Side-chain changes in a nanobody against ribonuclease VapC

The target is bacterial ribonuclease VapC.

Target sequence: MNGNRYLLDTNAIIALLQGNSQLLQLLQNADWIGISIISQLEFLAFSGLSPSDIQVFQQFLQRVEVVSLMAGDTVLIQRIIQLRQQYRLKLPDAIVAAMAIQTNAKLVTADQEFAKVSPITVISW

Starting nanobody, numbered sequentially: QLQLVESGGGLVQAGGSMRLSCAASRNVSAFGMGWHRQAPGKQRELVAKIFLLSTQYADSVKGRFTISRDNTKNTVYLQMNSLKVEDTAVYYCAAYDLVGEETYWGQGTQVTVSS

In silico complex, binder last:
């Protein structure tokens, strides 16, 4: 059982930072909150972020774990490949799903593509 | 899909005020939100946009219009003050899916400012 361990995708991060009450309540009791390095990249790649937007995100990063993809982590790499092939996921989605499994976390996402990925528990808002 | 429905438009005298509302069919807290307008014979133009702590306004409306959102009601608003005849247009609500790089549009609401 995953307990109160949550991995947030990019849309969940945006919703949380914009004040989504369901996500705020969900995360109040979290034992662990993480994001993928993919989500950090996707957020920061937005053109037009203000300095204040970046500061809010950087404060958020201080409170969560950023899960990295390391070349030497052959177990994670093989899991990404398996998930991509088995569920026909785009590569970023396969990485996020594999990281949810690796960290024993529920994936918090509004993306319905993850509903078909049976090894993960998906929470939507 | 995401549906956006505008309300609050109509006829108003110059110098008056009006508040537009946009209700979304599902949760939009993961979206940037905005208002655009299209006057007769002109191209659709950005009026106001809101994302996180940032708001942006067209120069022509700065100081007169205010965008806001209430994520508990799944609604975005445009408060329009000191209205001018030049503000006459169809106003469209927009939701920006920044990860998917797609914009969702409402059907629009007419605002007519009479002198």
């Amino acid at each position: 059982m995953n307990g109160n361990r949550y991995l947030l995708d990019t849309n969940a991060i945006i919703a949380l930072l914009q004040g989504n009450s369901q996500l705020l309540q969900l995360l109040q009791n979290a034992d662990w909150i993480g994001i993928s390095i993919i989500s950090q990249l996707e957020f920061l790649a937005f053109s037009g972020l203000s300095p204040s937007d970046i500061q809010v995100f950087q404060q958020f990063l201080q409170r969560v774990e950023v899960v990295s993809l390391m070349a030497g982590d052959t177990v994670l790499i093989q899991r990404i490949i398996q998930l991509r092939q088995q569920y026909r996921l785009k590569l970023p989605d396969a990485i996020v799903a594999a990281m949810a499994i690796q960290t024993n976390a529920k994936l918090v996402t509004a993306d319905q593509e993850f509903a078909k990925v049976s090894p993960i528990t998906v929470i939507s808002w | 899909q995401l549906q956006l429905v505008e309300s609050g438009g109509g006829l108003v005298q110059a110098g008056g005020s009006m508040r537009l509302s946009c209700a979304a069919s599902r949760n939009v807290s993961a979206f940037g939100m905005g208002w655009h307008r299209q006057a007769p014979g002109k191209q659709r133009e950005l009026v106001a946009k809101i994302f996180l702590l940032s708001t942006q306004y067209a120069d022509s409306v700065k100081g007169r219009f205010t965008i806001s959102r209430d994520n508990t009601k799944n609604t975005v608003y445009l408060q329009m003050n000191s209205l001018k005849v030049e503000d006459t247009a169809v106003y469209y609500c927009a939701a920006y899916d920044l990860v998917g790089e797609e914009t969702y549009w409402g059907q629009g609401t007419q605002v007519t400012v009479s002198s």

All structures and effects described here come from computational prediction, not from measurement.

The first variant carries T55I and L98P, and its predicted binding verdict is an improvement on the start. In the binder's CDR3, Leu98 rests against target Phe46, while Pro98 touches both Phe46 and Ile14. The compact ring may suit this nonpolar patch, although its effect cannot be separated from that of Ile55, which makes no lasting contact. Elsewhere, binder Ser29 gains a hydrogen bond to target Trp125, and CDR2 loses contact with target Leu17 and Leu49. This variant becomes the baseline.

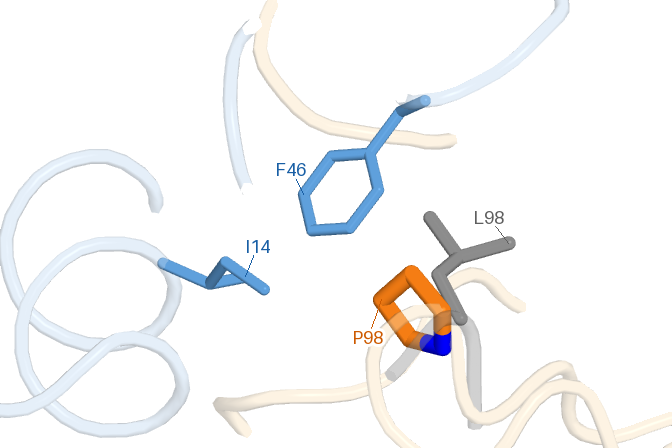
L98P beside target Ile14 and Phe46, with the old side chain gray, the new one orange and target residues blue. These views use one predicted model apiece and draw its polar contacts as dashes; a bond that most other predictions lack is treated as absent in the text.

It would seem that F31Y with L52I leaves predicted affinity lower. Both binder positions keep their backbone hydrogen bonds to target Gln18. Ile52 still meets target Gln18 and Phe43, but trades Asp53 for Leu17. Branching closer to the backbone may fit less well here, though either mutation could be responsible. The baseline stands.

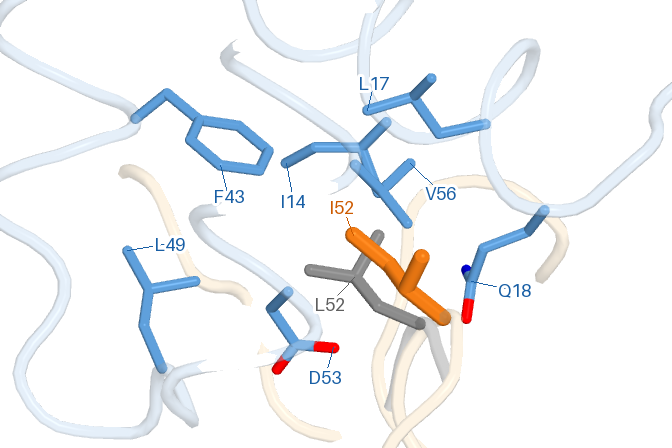
L52I among target Leu17, Gln18, Phe43 and Asp53.

The call for S29P with L53I is that modelled binding is down. Proline lacks the hydroxyl through which binder Ser29 bonds to target Asn20 and Trp125, and it also loses contact with Ala15. Binder Ile53 lies against target Ser52 and Asp53 instead of Val56. Either set of losses could matter, and neither mutation is kept.

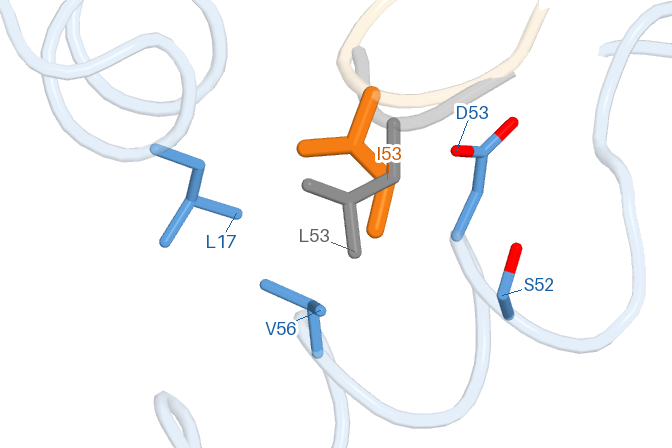
L53I near target Ser52, Asp53 and Val56.

For S54I with V99L, the computed verdict is much worse binding. In the baseline, binder Ser54 hydrogen-bonds to target Ser50 and Asp53, and binder Val99 touches target Thr10. The variant cannot be placed reliably on the target, so its contacts are unknown. Isoleucine's lack of a hydroxyl is one plausible cause, and the pair is dropped.

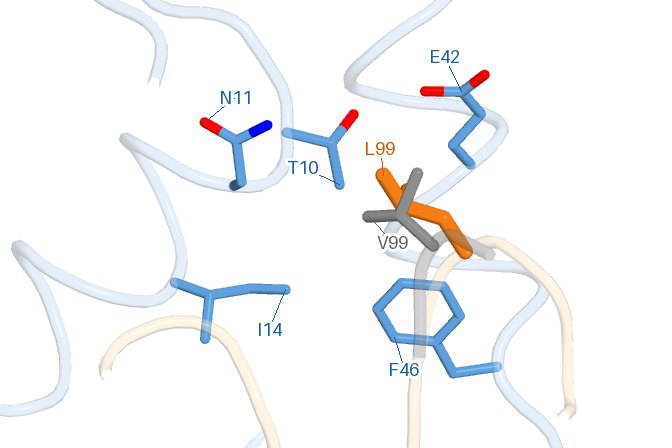
V99L near target Thr10, Asn11 and Phe46.

S54T with Q56E appears to leave predicted affinity higher. Binder Thr54 retains the hydrogen bonds to target Ser50 and Asp53 while adding a methyl group that might steady the loop. Binder position 56 has no persistent contact as either glutamine or glutamate. The contacts do not explain the gain, and both mutations enter the baseline.

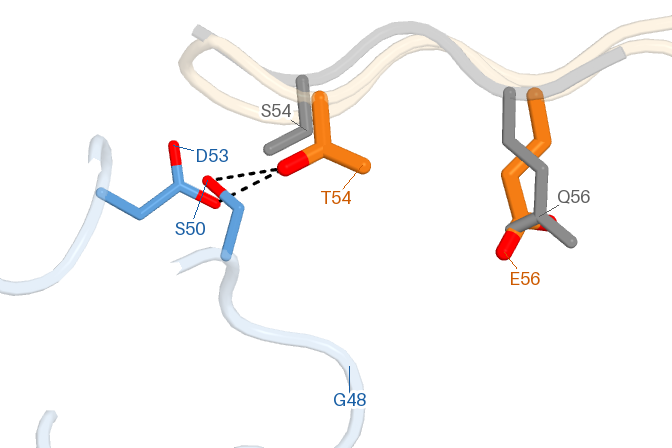
S54T and Q56E with target Gly48, Ser50 and Asp53.

Here is the call for S29A: predicted binding is down. Binder Ala29 still touches target Ala15 and Asn20 and keeps its backbone bond to Gln18, but the hydrogen bond to Asn20 disappears. Binder Asn27 also lets go of target Trp125. This single mutation suggests that the serine hydroxyl both links to the target and helps position CDR1, so Ser29 stays.

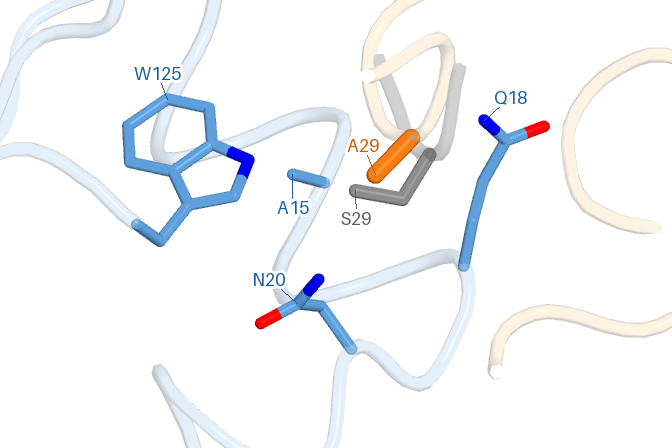
S29A beside target Ala15, Gln18, Asn20 and Trp125.

The verdict on F31Y with F51H is that modelled binding worsens greatly. Baseline Phe51 lies against target Ile14 and Phe46, whereas Phe31 engages target Gln18 through its backbone. No dependable arrangement emerges for the variant, which is set aside. The smaller, more polar histidine may cover the hydrophobic patch poorly.

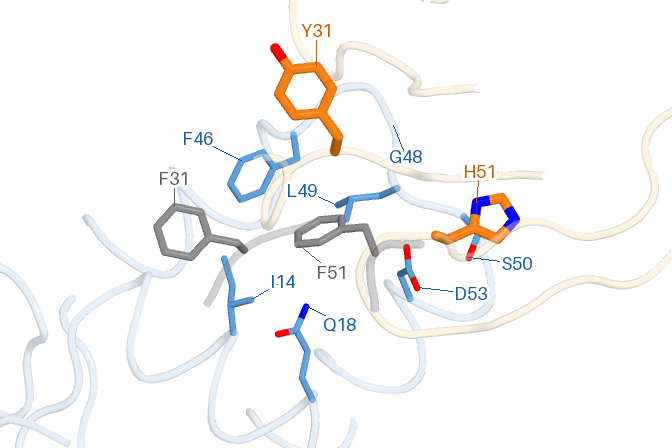
F51H and F31Y with target Ile14, Gln18 and Phe46.

It would seem that S29M with L52Q leaves expected affinity far lower. Methionine removes the binder hydroxyl that bonds to target Asn20, and glutamine puts an amide where binder Leu52 meets target Phe43. Either could be costly, but the modelled complex is too uncertain to show new contacts. The baseline is unchanged.

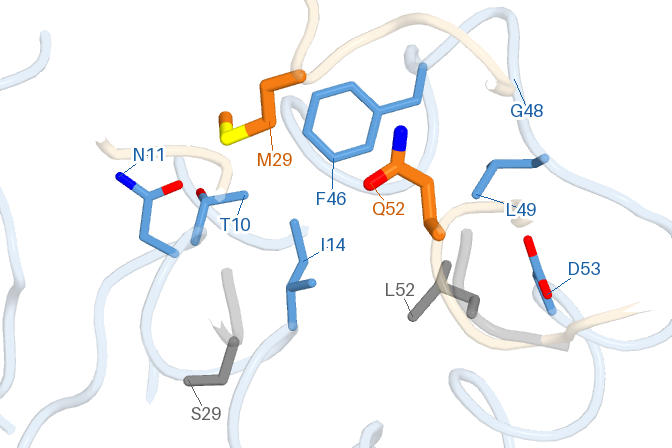
L52Q and S29M with target Ile14, Phe46 and Asp53.

For S29T with F51W, the call is that predicted binding is sharply down. Threonine keeps a hydroxyl and tryptophan remains aromatic, yet no trustworthy binding geometry results. Extra bulk may crowd the site of binder Ser29 by target Ala15 and Asn20, or that of binder Phe51 by target Ile14 and Phe46. Neither mutation is retained.

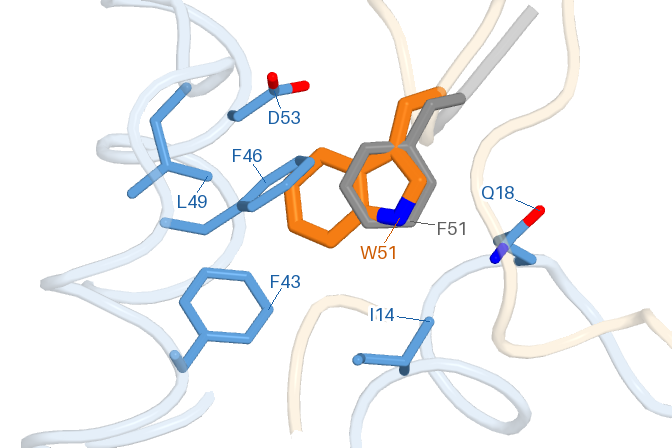
F51W near target Ile14, Phe43 and Phe46.

The computed binding verdict for F51R with L52N is much worse. Charged and polar groups replace the binder side chains that cover target Ile14, Phe46 and Phe43. Burying such groups against nonpolar surface is generally unfavorable, which may be why the variant has no reliable placement. The baseline holds.

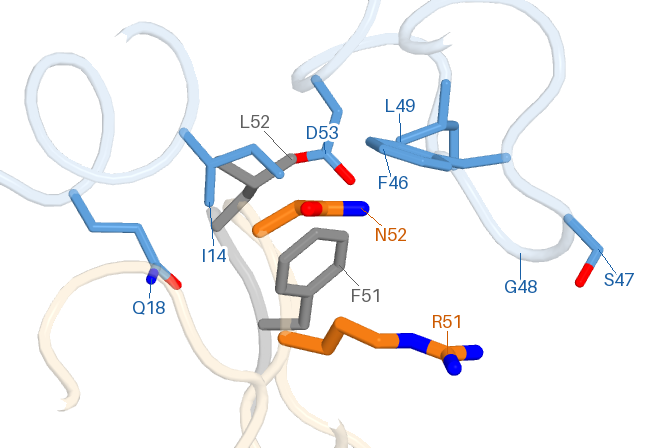
L52N and F51R, laid onto the earlier design's pose, near target Ile14, Gln18 and Phe46.

M33L seems to leave predicted affinity about where it was. Neither methionine nor leucine at this CDR1 position makes a sustained contact with the target, consistent with a conservative exchange having little effect. The baseline keeps Met33.

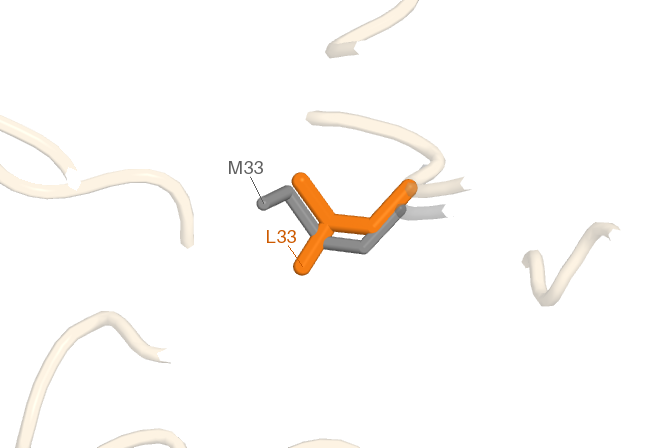
M33L, with no target residue close enough to be drawn.

Here is the call for G100K: modelled binding is up. Like the glycine before it, binder Lys100 has no stable contact with the target, but its neighbor Val99 now reaches target Phe46. Replacing a flexible glycine may favor a CDR3 shape that brings the valine closer. Lys100 joins the baseline.

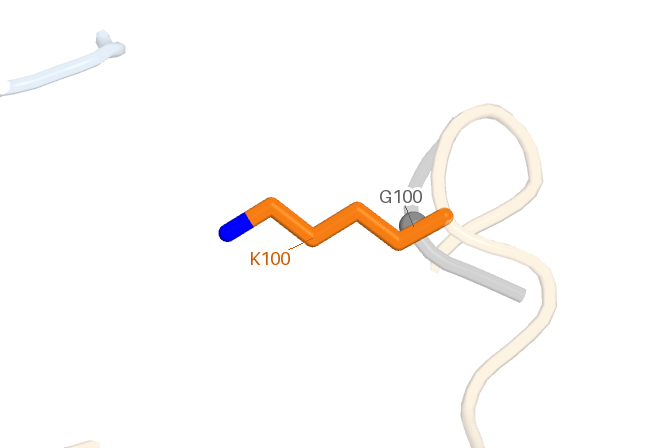
G100K, with no target residue near enough to appear.

For F51K with L52H, the verdict is greatly worsened predicted binding. Lysine replaces the binder ring that lies on target Ile14 and Phe46, and histidine replaces the leucine beside target Phe43. Lost hydrophobic contact is a reasonable inference, although the variant's own interface cannot be modelled with confidence. Both mutations are discarded.

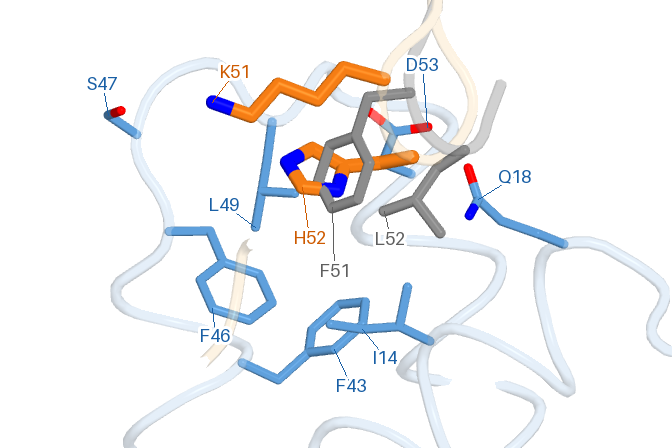
L52H and F51K, overlaid on the earlier design's pose, near target Ile14, Phe43 and Phe46.

It would seem that L52Y with P98A leaves computed affinity far lower. Tyrosine may be too large for the space binder Leu52 occupies among target Gln18, Phe43 and Asp53, while alanine removes the proline ring from target Ile14 and Phe46. The complex is uncertain and the two effects cannot be separated, so both explanations remain tentative. The baseline stays.

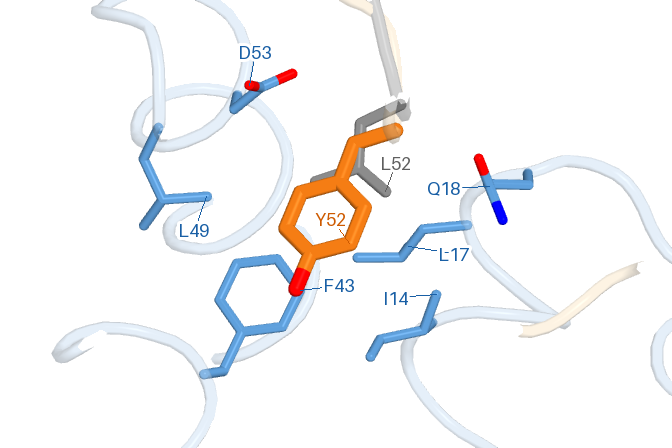
L52Y among target Leu17, Gln18, Phe43 and Asp53.

The call for N27H with S29T is that expected binding is down. Binder His27 still leans on target Trp125 but hydrogen-bonds to Gln22 instead. Binder Thr29 preserves the serine's contacts except for its bond to Trp125. Losing these polar links to the tryptophan may account for the decline, and the pair is not carried forward.

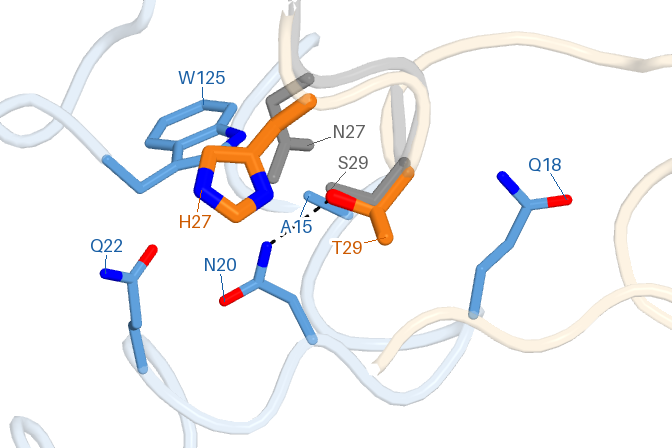
S29T and N27H with target Asn20, Gln22 and Trp125.

The predicted binding verdict for F31Y alone is steady. The binder's bond to target Gln18 comes from the backbone, so it survives the added hydroxyl. This hints that L52I and F51H drove the earlier declines involving F31Y, although those variants had different baselines. Phe31 is kept.

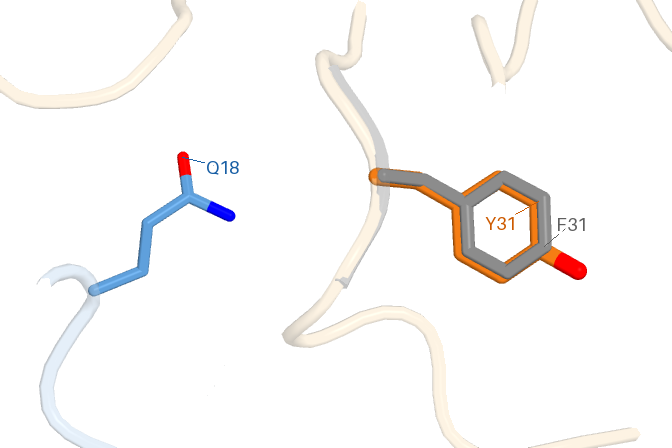
F31Y beside target Gln18.

The best design overall is the baseline reached with G100K, which carries S54T, T55I, Q56E, L98P and G100K. Its interface is modelled with confidence, and its predicted binding is far better than that of the start.

Final sequence: QLQLVESGGGLVQAGGSMRLSCAASRNVSAFGMGWHRQAPGKQRELVAKIFLLTIEYADSVKGRFTISRDNTKNTVYLQMNSLKVEDTAVYYCAAYDPVKEETYWGQGTQVTVSS

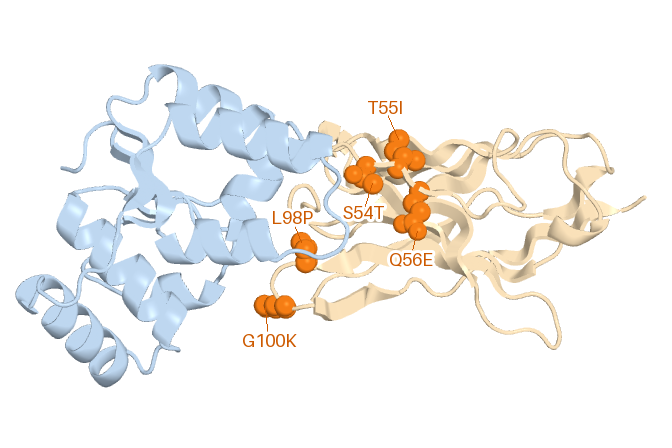
The whole final complex, with the target pale blue, the binder pale orange and side chains that differ from the start as orange spheres.

The predictions favor a binder that covers target Ile14, Phe43 and Phe46 with nonpolar side chains of closely matched size: Phe51 and Leu52 in CDR2, supported by Pro98 and Val99 in CDR3. Around this core they favor small polar groups, with binder Ser29 bonding to target Asn20 and Trp125, binder Asn27 to Trp125, and binder Thr54 to target Ser50 and Asp53. Target Gln18 is held by the binder backbone at positions 29, 31 and 52 and by framework Arg69 and Asn71. Away from direct contact, lysine is preferred to glycine at binder position 100, while F31Y and M33L make little difference.

The predictions argue against removing the binder's Ser29 hydroxyl. They also disfavor polar, charged or bulkier replacements at binder positions 51 and 52, and a nonpolar residue at 54, though that evidence comes entirely from paired mutations.